# Mutating a minibinder against a YokE-like PH domain-containing protein

The target is a YokE-like PH domain-containing protein.

Target sequence: MNPILTAAKQLLHKEEKILSTLKCSLTGYTITHKVPYPGMLLATNQRLLFFSQYKNTFIAEFDYEKILSIETKRRIFDKKIIFYYEDEYITLGYITSSNVEAFIDLLQRNSKTSTGL

Starting minibinder: DEVVEAFRRLLEEAKRGGLTQEIALEMITAIKATEGEDAREMRRALRDLVKDNPELRQMFEFFMSDDQ

The predicted pose of the binder on its target:
Amino acid sequence: MNPILTAAKQLLHKEEKILSTLKCSLTGYTITHKVPYPGMLLATNQRLLFFSQYKNTFIAEFDYEKILSIETKRRIFDKKIIFYYEDEYITLGYITSSNVEAFIDLLQRNSKTSTGL
Amino acid sequence: DEVVEAFRRLLEEAKRGGLTQEIALEMITAIKATEGEDAREMRRALRDLVKDNPELRQMFEFFMSDDQ
């Protein structure tokens, strides 16, 4: 059982469904916090939700419509997803899930980055 | 090969200067990019390294518990 996923499901709205998940770490959401937040990124039918309960509960919510660009960086074993959200770059690193490519495709479809320019 | 060598360098860095969250995350990522007996050996090594640090142990278990 994944206790972080179980806890994150309690944050979902009544009609909200999880479409895909990634285990990863979030950086770049706050300027003063430099240590990555390990947790779970959930792409739902309503929003992109990041949930961490490593030391403290940390929740970040992203509206698909406000994601303006998505890019990836790849090294030997380190993949990163970087998306531009409002006036900030949000970095998801230390991705351990194998479905990274499918997740990115889903993000592109649910956001305006592929179709809205 | 390159991934196993990267893990080995991270292991030596952790033994020399202590295991940080970022080093542990890099090691976890390397483990997940490796298959077979090498991955099992690397997993055992990191598990031993985090066993006395509850916070790092919790993070390790989270990332190792499921592939999805």

All structures and changes in binding described here are predictions, not measurements.

## The rim of the interface

The first mutant is E22W. Glu22, on the binder's helix 2, rests against the target's Pro36. If you make this mutation, predicted binding stays about where it was. The tryptophan keeps Pro36 and also reaches the target's Val35 and Tyr94, but the extra surface brings no evident return, so the starting sequence remains the working design.

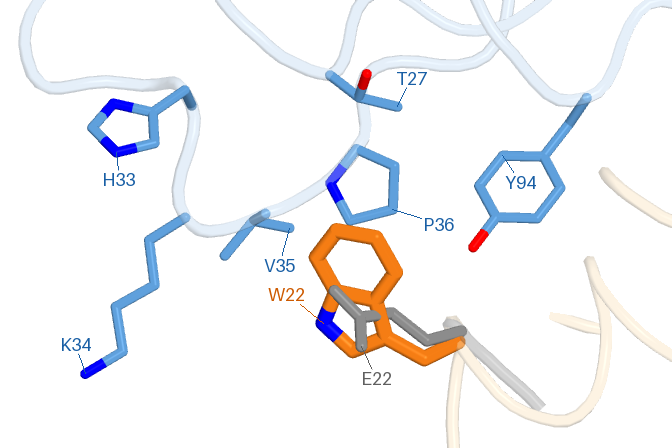
E22W, with the old side chain in gray, the new one in orange and target residues, including Val35, Pro36 and Tyr94, in blue. Here and below, any dashes link polar atoms that lie close in one sampled model; some don't hold up in repeat predictions, and the text doesn't count them.

Q68H changes the binder's last residue, a loop glutamine with no lasting target contact. Its predicted affinity is essentially unaltered. Histidine finds no steady partner either, which would explain the indifference, and Gln68 stays.

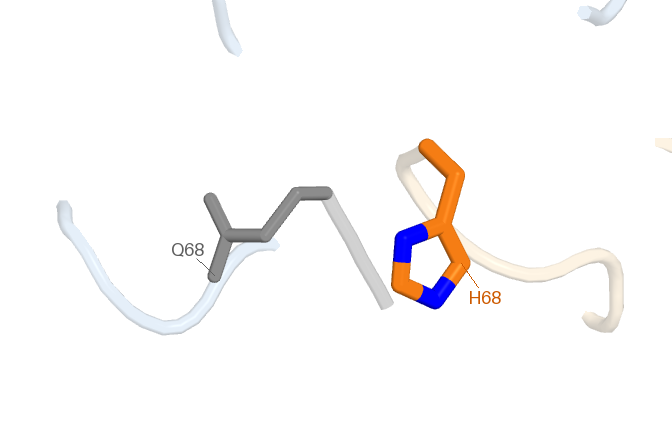
Q68H, with the old binder laid onto the new pose and no target residue near enough to draw.

On helix 1, V3Q replaces a valine that lies against the target's Phe77. This probably makes no difference to binding, going by the prediction. Glutamine lies against the same ring, presumably using its methylene groups in place of valine's methyls. We keep Val3.

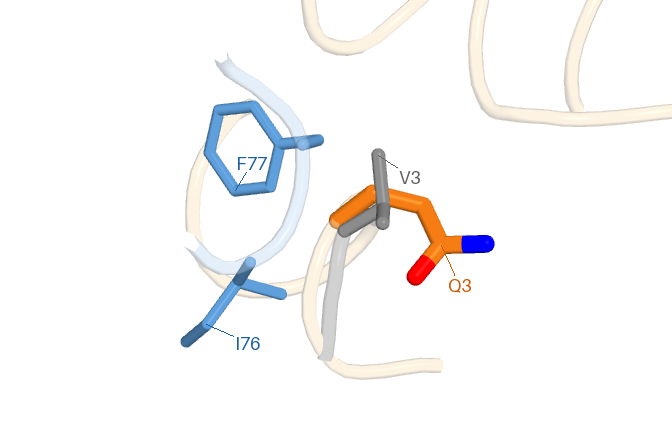
V3Q beside the target's Ile76 and Phe77.

## Helix 4 and the surface around the target's Lys23

Next come Q58M and F63E, both on helix 4. Gln58 only grazes the target's Gln53 and Tyr54, whereas Phe63 sits against its Lys23, Cys24, Pro38 and Thr96. Compared with the working design, this mutant is predicted to bind far worse, and it is dropped. It has no reliable docked position, so there are no new contacts to read. I suspect the cost of putting a carboxylate where a nonpolar ring was, though the two mutations cannot be separated.

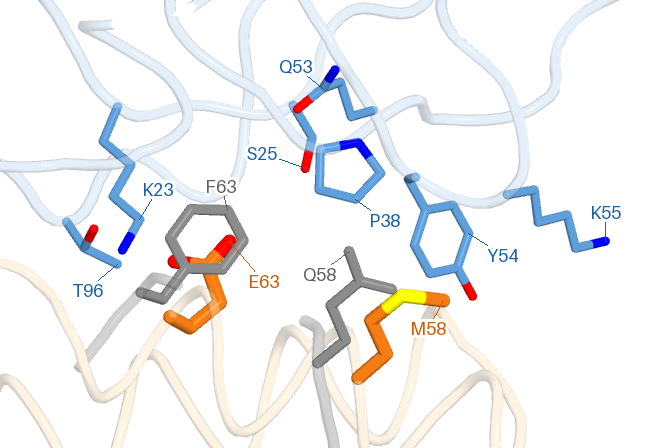
F63E and Q58M, with target residues including Lys23, Pro38, Tyr54 and Thr96.

Another mutant pairs F63W, at that same site, with L56M, at a helix 4 leucine that just brushes the target's Tyr54. If you make both, predicted binding falls steeply, and we keep neither. Again the model cannot place the binder with confidence. Tryptophan is still aromatic, so its size may be the trouble, but Met56 could also contribute.

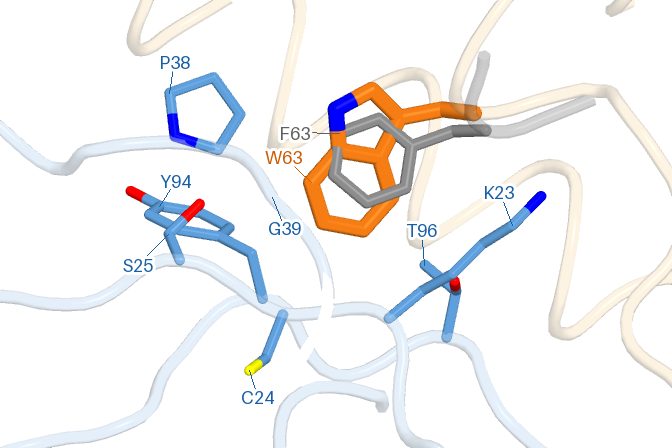
F63W among target residues including Lys23, Cys24, Pro38 and Thr96.

K32E and F62V touch two helices. Lys32, on helix 2, leans on the target's Thr96. Phe62, on helix 4, lies against the target's Ile4, Lys23, Gly39 and Met40, and its backbone hydrogen-bonds to Lys23. Predicted affinity for the pair is severely compromised, and it is set aside. No convincing complex emerges. Valine is probably too short to cover what the ring covered and is less comfortable in a helix, while the charge reversal at 32 may have its own cost.

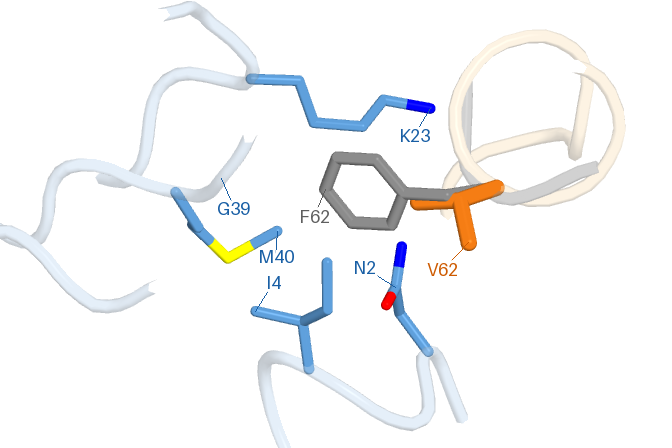
F62V with the target's Asn2, Ile4, Lys23, Gly39 and Met40.

Now take E26V, L56V, Q58W and F63D together. Glu26, on helix 2, contacts the target's Tyr94; Leu56 and Gln58 skim its Tyr54; and Phe63 covers the patch by its Cys24 and Pro38. The combination is predicted to impair binding badly and is discarded. The docking is uncertain and no single mutation can be blamed, although a short, charged aspartate looks a poor substitute for Phe63.

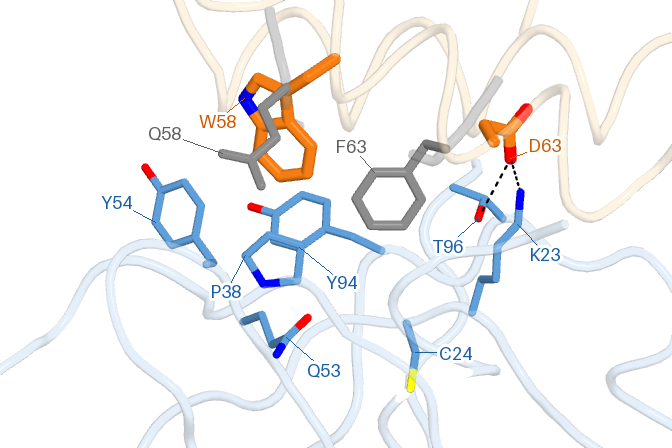
F63D and Q58W, with target residues including Lys23, Cys24, Pro38 and Tyr54.

F62Y adds a hydroxyl to the ring that lies against the target's Ile4, Lys23, Gly39 and Met40. Set against the working design, the mutant is predicted to bind better, and it becomes the new working design. Tyr62 keeps Ile4, Lys23 and Gly39, along with the backbone hydrogen bond to Lys23, though Met40 drops out in this model. It gains a hydrogen bond to the backbone of Gly39. The likely advantage is that the hydroxyl finds a polar partner while the ring goes on covering nonpolar surface.

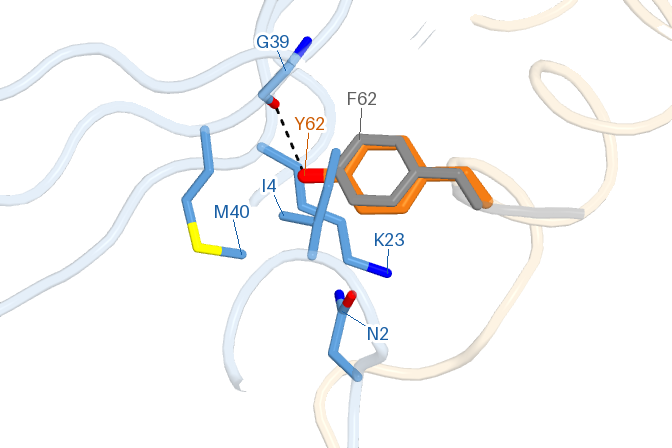
F62Y beside the target's Asn2, Ile4, Lys23, Gly39 and Met40.

## The target's Pro38, Tyr54 and Tyr94

Q58R and M59F alter neighbours on helix 4. Gln58 is at the fringe of the target's Gln53 and Tyr54, and Met59 fits against its Pro38 and Tyr54. If you make these two mutations, predicted binding drops sharply, so the working design stands. There is no trustworthy pose to inspect. A rigid ring may not fit where methionine did, but this mutant alone cannot clear the arginine.

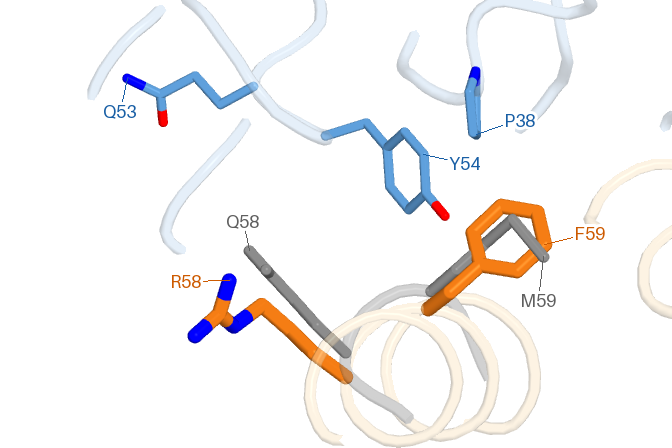
M59F and Q58R with the target's Pro38, Gln53 and Tyr54.

E22Q, E26D, K32E and A33S all lie on helix 2. The original residues touch the target's Pro36, Tyr94, Thr96 and, very lightly, Phe77, respectively. Predicted affinity is heavily compromised, and none is kept. The binder again lacks a well-defined placement. Aspartate and serine both tend to weaken helices, which may matter. K32E has also appeared in two unsuccessful mutants, though never by itself.

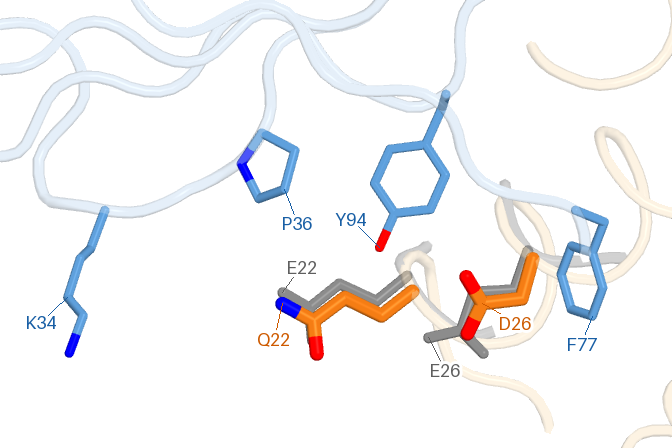
E26D and E22Q near the target's Lys34, Pro36, Phe77 and Tyr94.

The next mutant carries Q21Y, E55I, M59L and S65E. Gln21, on helix 2, hydrogen-bonds to the backbone of the target's Pro36 and touches its Tyr54. On helix 4, Glu55 contacts the target's Tyr54 and forms a salt bridge with its Lys55, while Met59 meets Pro38 and Tyr54. Ser65, in the binder's tail, hydrogen-bonds to the target's Lys23. This set is expected to impair binding greatly and is rejected. With no dependable pose, I can only suggest that it disturbs too many polar interactions and close fits at once.

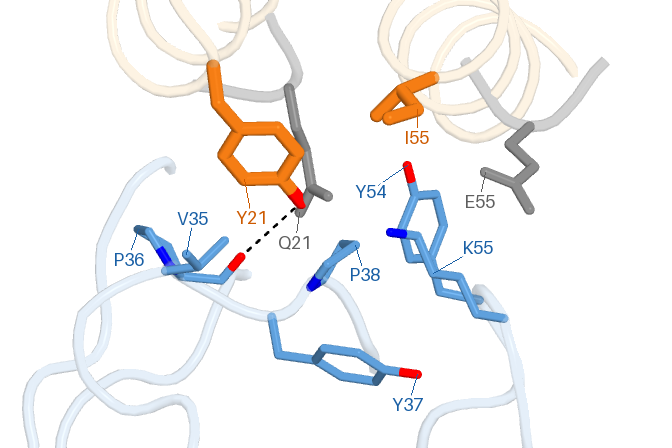
Q21Y and E55I, with target residues including Pro36, Pro38, Tyr54 and Lys55.

M59F on its own swaps only the methionine lying against the target's Pro38 and Tyr54. Compared with the working design, its binding is computed to be far worse, so Met59 stays. Phenylalanine touches the same two residues, so the contacts do not explain the loss. Perhaps the site needs a slender chain that can bend between two rings. In any case, M59F would have been enough to account for the result with Q58R.

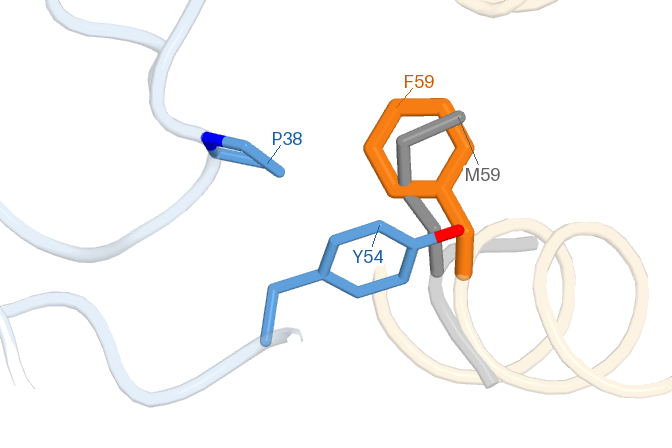
M59F against the target's Pro38 and Tyr54.

E2L, Q21V, E26K and L56Q span three helices. Glu2, on helix 1, touches the target's Ile76, and Gln21 has its contacts with Pro36 and Tyr54. Glu26 lies on the target's Tyr94, and the backbone of Leu56 now hydrogen-bonds to Tyr54. If you make all four, predicted binding goes up, and this becomes the working design.

Val21 gives up the hydrogen bond and nestles against the target's Pro38 and Tyr54, and Lys26 stays on Tyr94. Leu2 has no steady contact, and Gln56 only skims Tyr54. Elsewhere, the binder's Tyr62 regains Met40, Thr29 trades Asp78 for Tyr94, Ala6 leaves Phe77, and Glu55 loses its backbone hydrogen bond to Tyr54. A compact nonpolar valine plausibly suits the proline and tyrosine rings, but the gain belongs to the four mutations as a set.

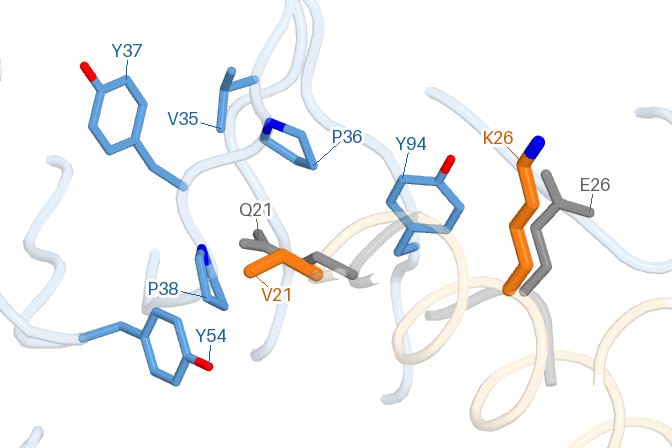
Q21V and E26K, with target residues including Pro36, Pro38, Tyr54 and Tyr94.

## Binder positions 29 and 62 and their surroundings

T29L replaces a helix 2 threonine that touches the target's Tyr94. Predicted affinity is about the same, and the working design keeps Thr29. Leucine reaches the target's Phe77 and Asp78 as well as Tyr94, while the binder's Val21 picks up Pro36 and Glu22 hydrogen-bonds to Tyr94. As with E22W, more contact does not by itself improve the prediction.

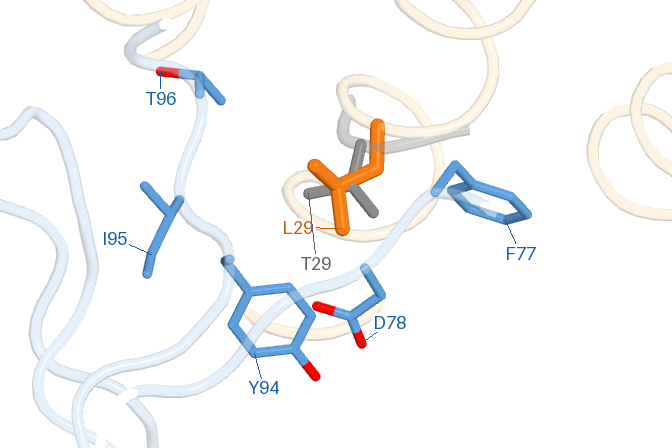
T29L with target residues including Phe77, Asp78 and Tyr94.

Q56M comes with Y62H. Gln56 is marginal to the target's Tyr54, while Tyr62 now touches the target's Asn2, Ile4, Lys23, Gly39 and Met40 and hydrogen-bonds to Lys23 and Gly39. The pair probably impairs binding, according to the model, and is not adopted. His62 retains both hydrogen bonds but loses Asn2 and Ile4, and Met56 has no steady contact. The smaller ring's shorter reach is a reasonable explanation, though it is not tested in isolation.

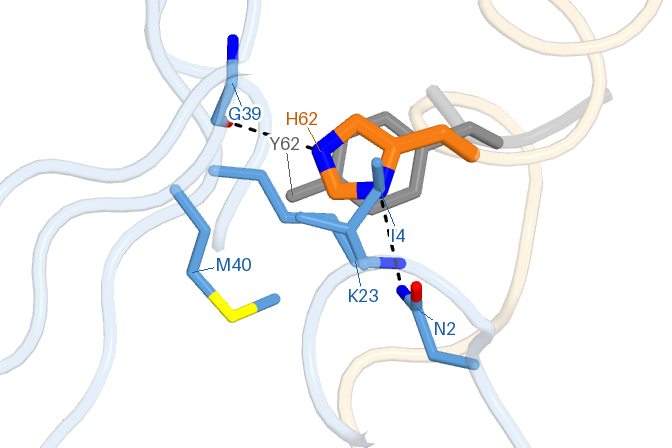
Y62H with the target's Asn2, Ile4, Lys23, Gly39 and Met40.

Y62F removes just the hydroxyl from the ring beside the target's Gly39. Against the working design, this reversion is predicted to bind worse, so Tyr62 stays. Phenylalanine touches all the same target residues but lacks the hydrogen bond to the Gly39 backbone. That is good evidence that this bond underlies tyrosine's advantage.

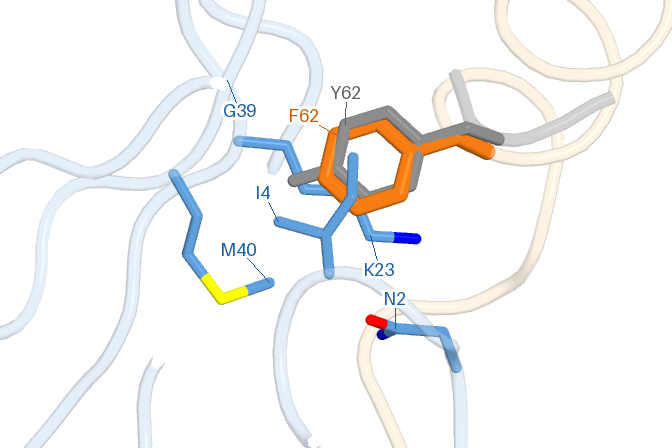
Y62F with the target's Asn2, Ile4, Lys23, Gly39 and Met40.

T29L returns, this time with A6E. Thr29 touches the target's Tyr94, and Ala6, on helix 1, no longer has a steady target contact. If you make both mutations, predicted binding rises, and both enter the working design. Leu29 again spans the target's Phe77, Asp78 and Tyr94, and Val21 picks up Pro36. Since T29L alone was neutral, A6E appears to matter, by itself or together with the leucine. Yet Glu6 makes no lasting contact, so the interface does not show why.

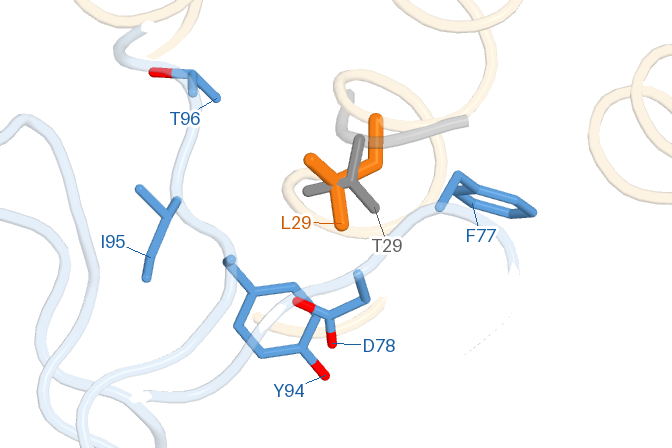
T29L among target residues including Phe77, Asp78 and Tyr94.

V21T, L25F, Y62Q and F63W alter helices 2 and 4. Val21 sits on the target's Pro36, Pro38 and Tyr54, and Leu25 on its Pro36 and Tyr94, while Tyr62 and Phe63 both flank its Lys23. Predicted affinity is drastically compromised, and the mutant is dropped. It cannot be docked with confidence. Losing the ring at 62 while enlarging 25 and 63 could spoil the fit in several places, and their shares are unknown.

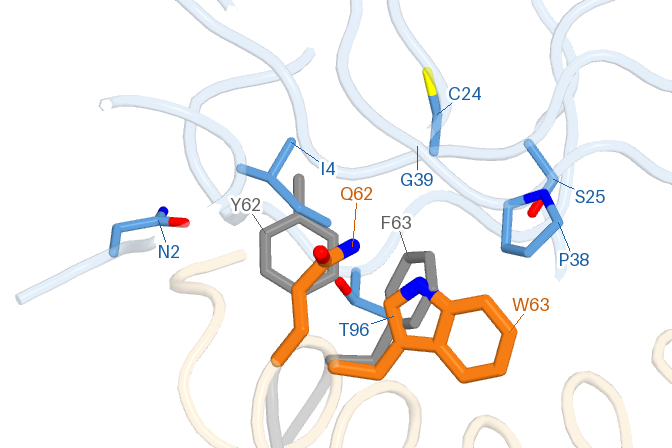
F63W and Y62Q, with the mutant laid onto the earlier design's pose, near target residues including Ile4, Cys24, Pro38 and Gly39.

## The whole interface

The best design carries E2L, A6E, Q21V, E26K, T29L, L56Q and F62Y. It is predicted to bind far better than the starting design, with a confidently modelled interface.

Final sequence: DLVVEEFRRLLEEAKRGGLTVEIALKMILAIKATEGEDAREMRRALRDLVKDNPEQRQMFEYFMSDDQ

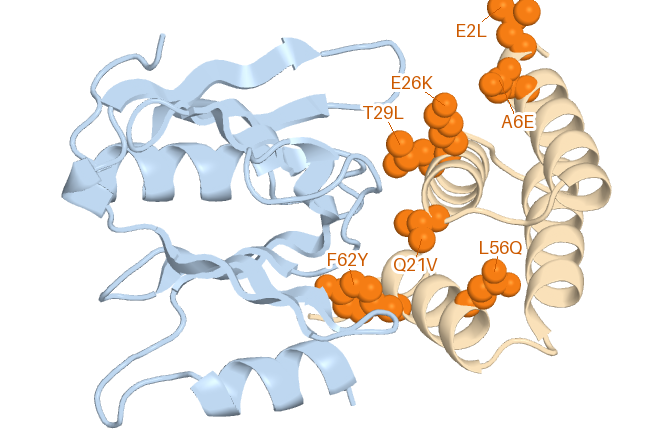
The final complex, with the target in pale blue, the binder in pale orange and side chains that differ from the start as orange spheres.

The predictions favor a binder anchored by helix 4. The clearest preference is tyrosine at 62, covering the target's Ile4 and Met40 and hydrogen-bonding to the Gly39 backbone. Position 59 favors flexible methionine over phenylalanine against the target's Pro38 and Tyr54. Phe63 is best left alone, since every mutant with an acid or tryptophan there lost its pose, although all carried other mutations.

On helix 2, the favored design lays aliphatic Val21, Leu25 and Leu29 along the target's prolines and aromatic rings, with Lys26 on Tyr94 and Lys32 on Thr96. None of these is shown to help individually. Polar tail residues complete the interface with hydrogen bonds to the target's Lys23 and Thr21, and positions 3, 22 and 68 tolerated the single substitutions tried. The predictions argue against extra bulk at 59 or 63, a smaller side chain at 62 and, more tentatively, a negative charge at 32 or 63.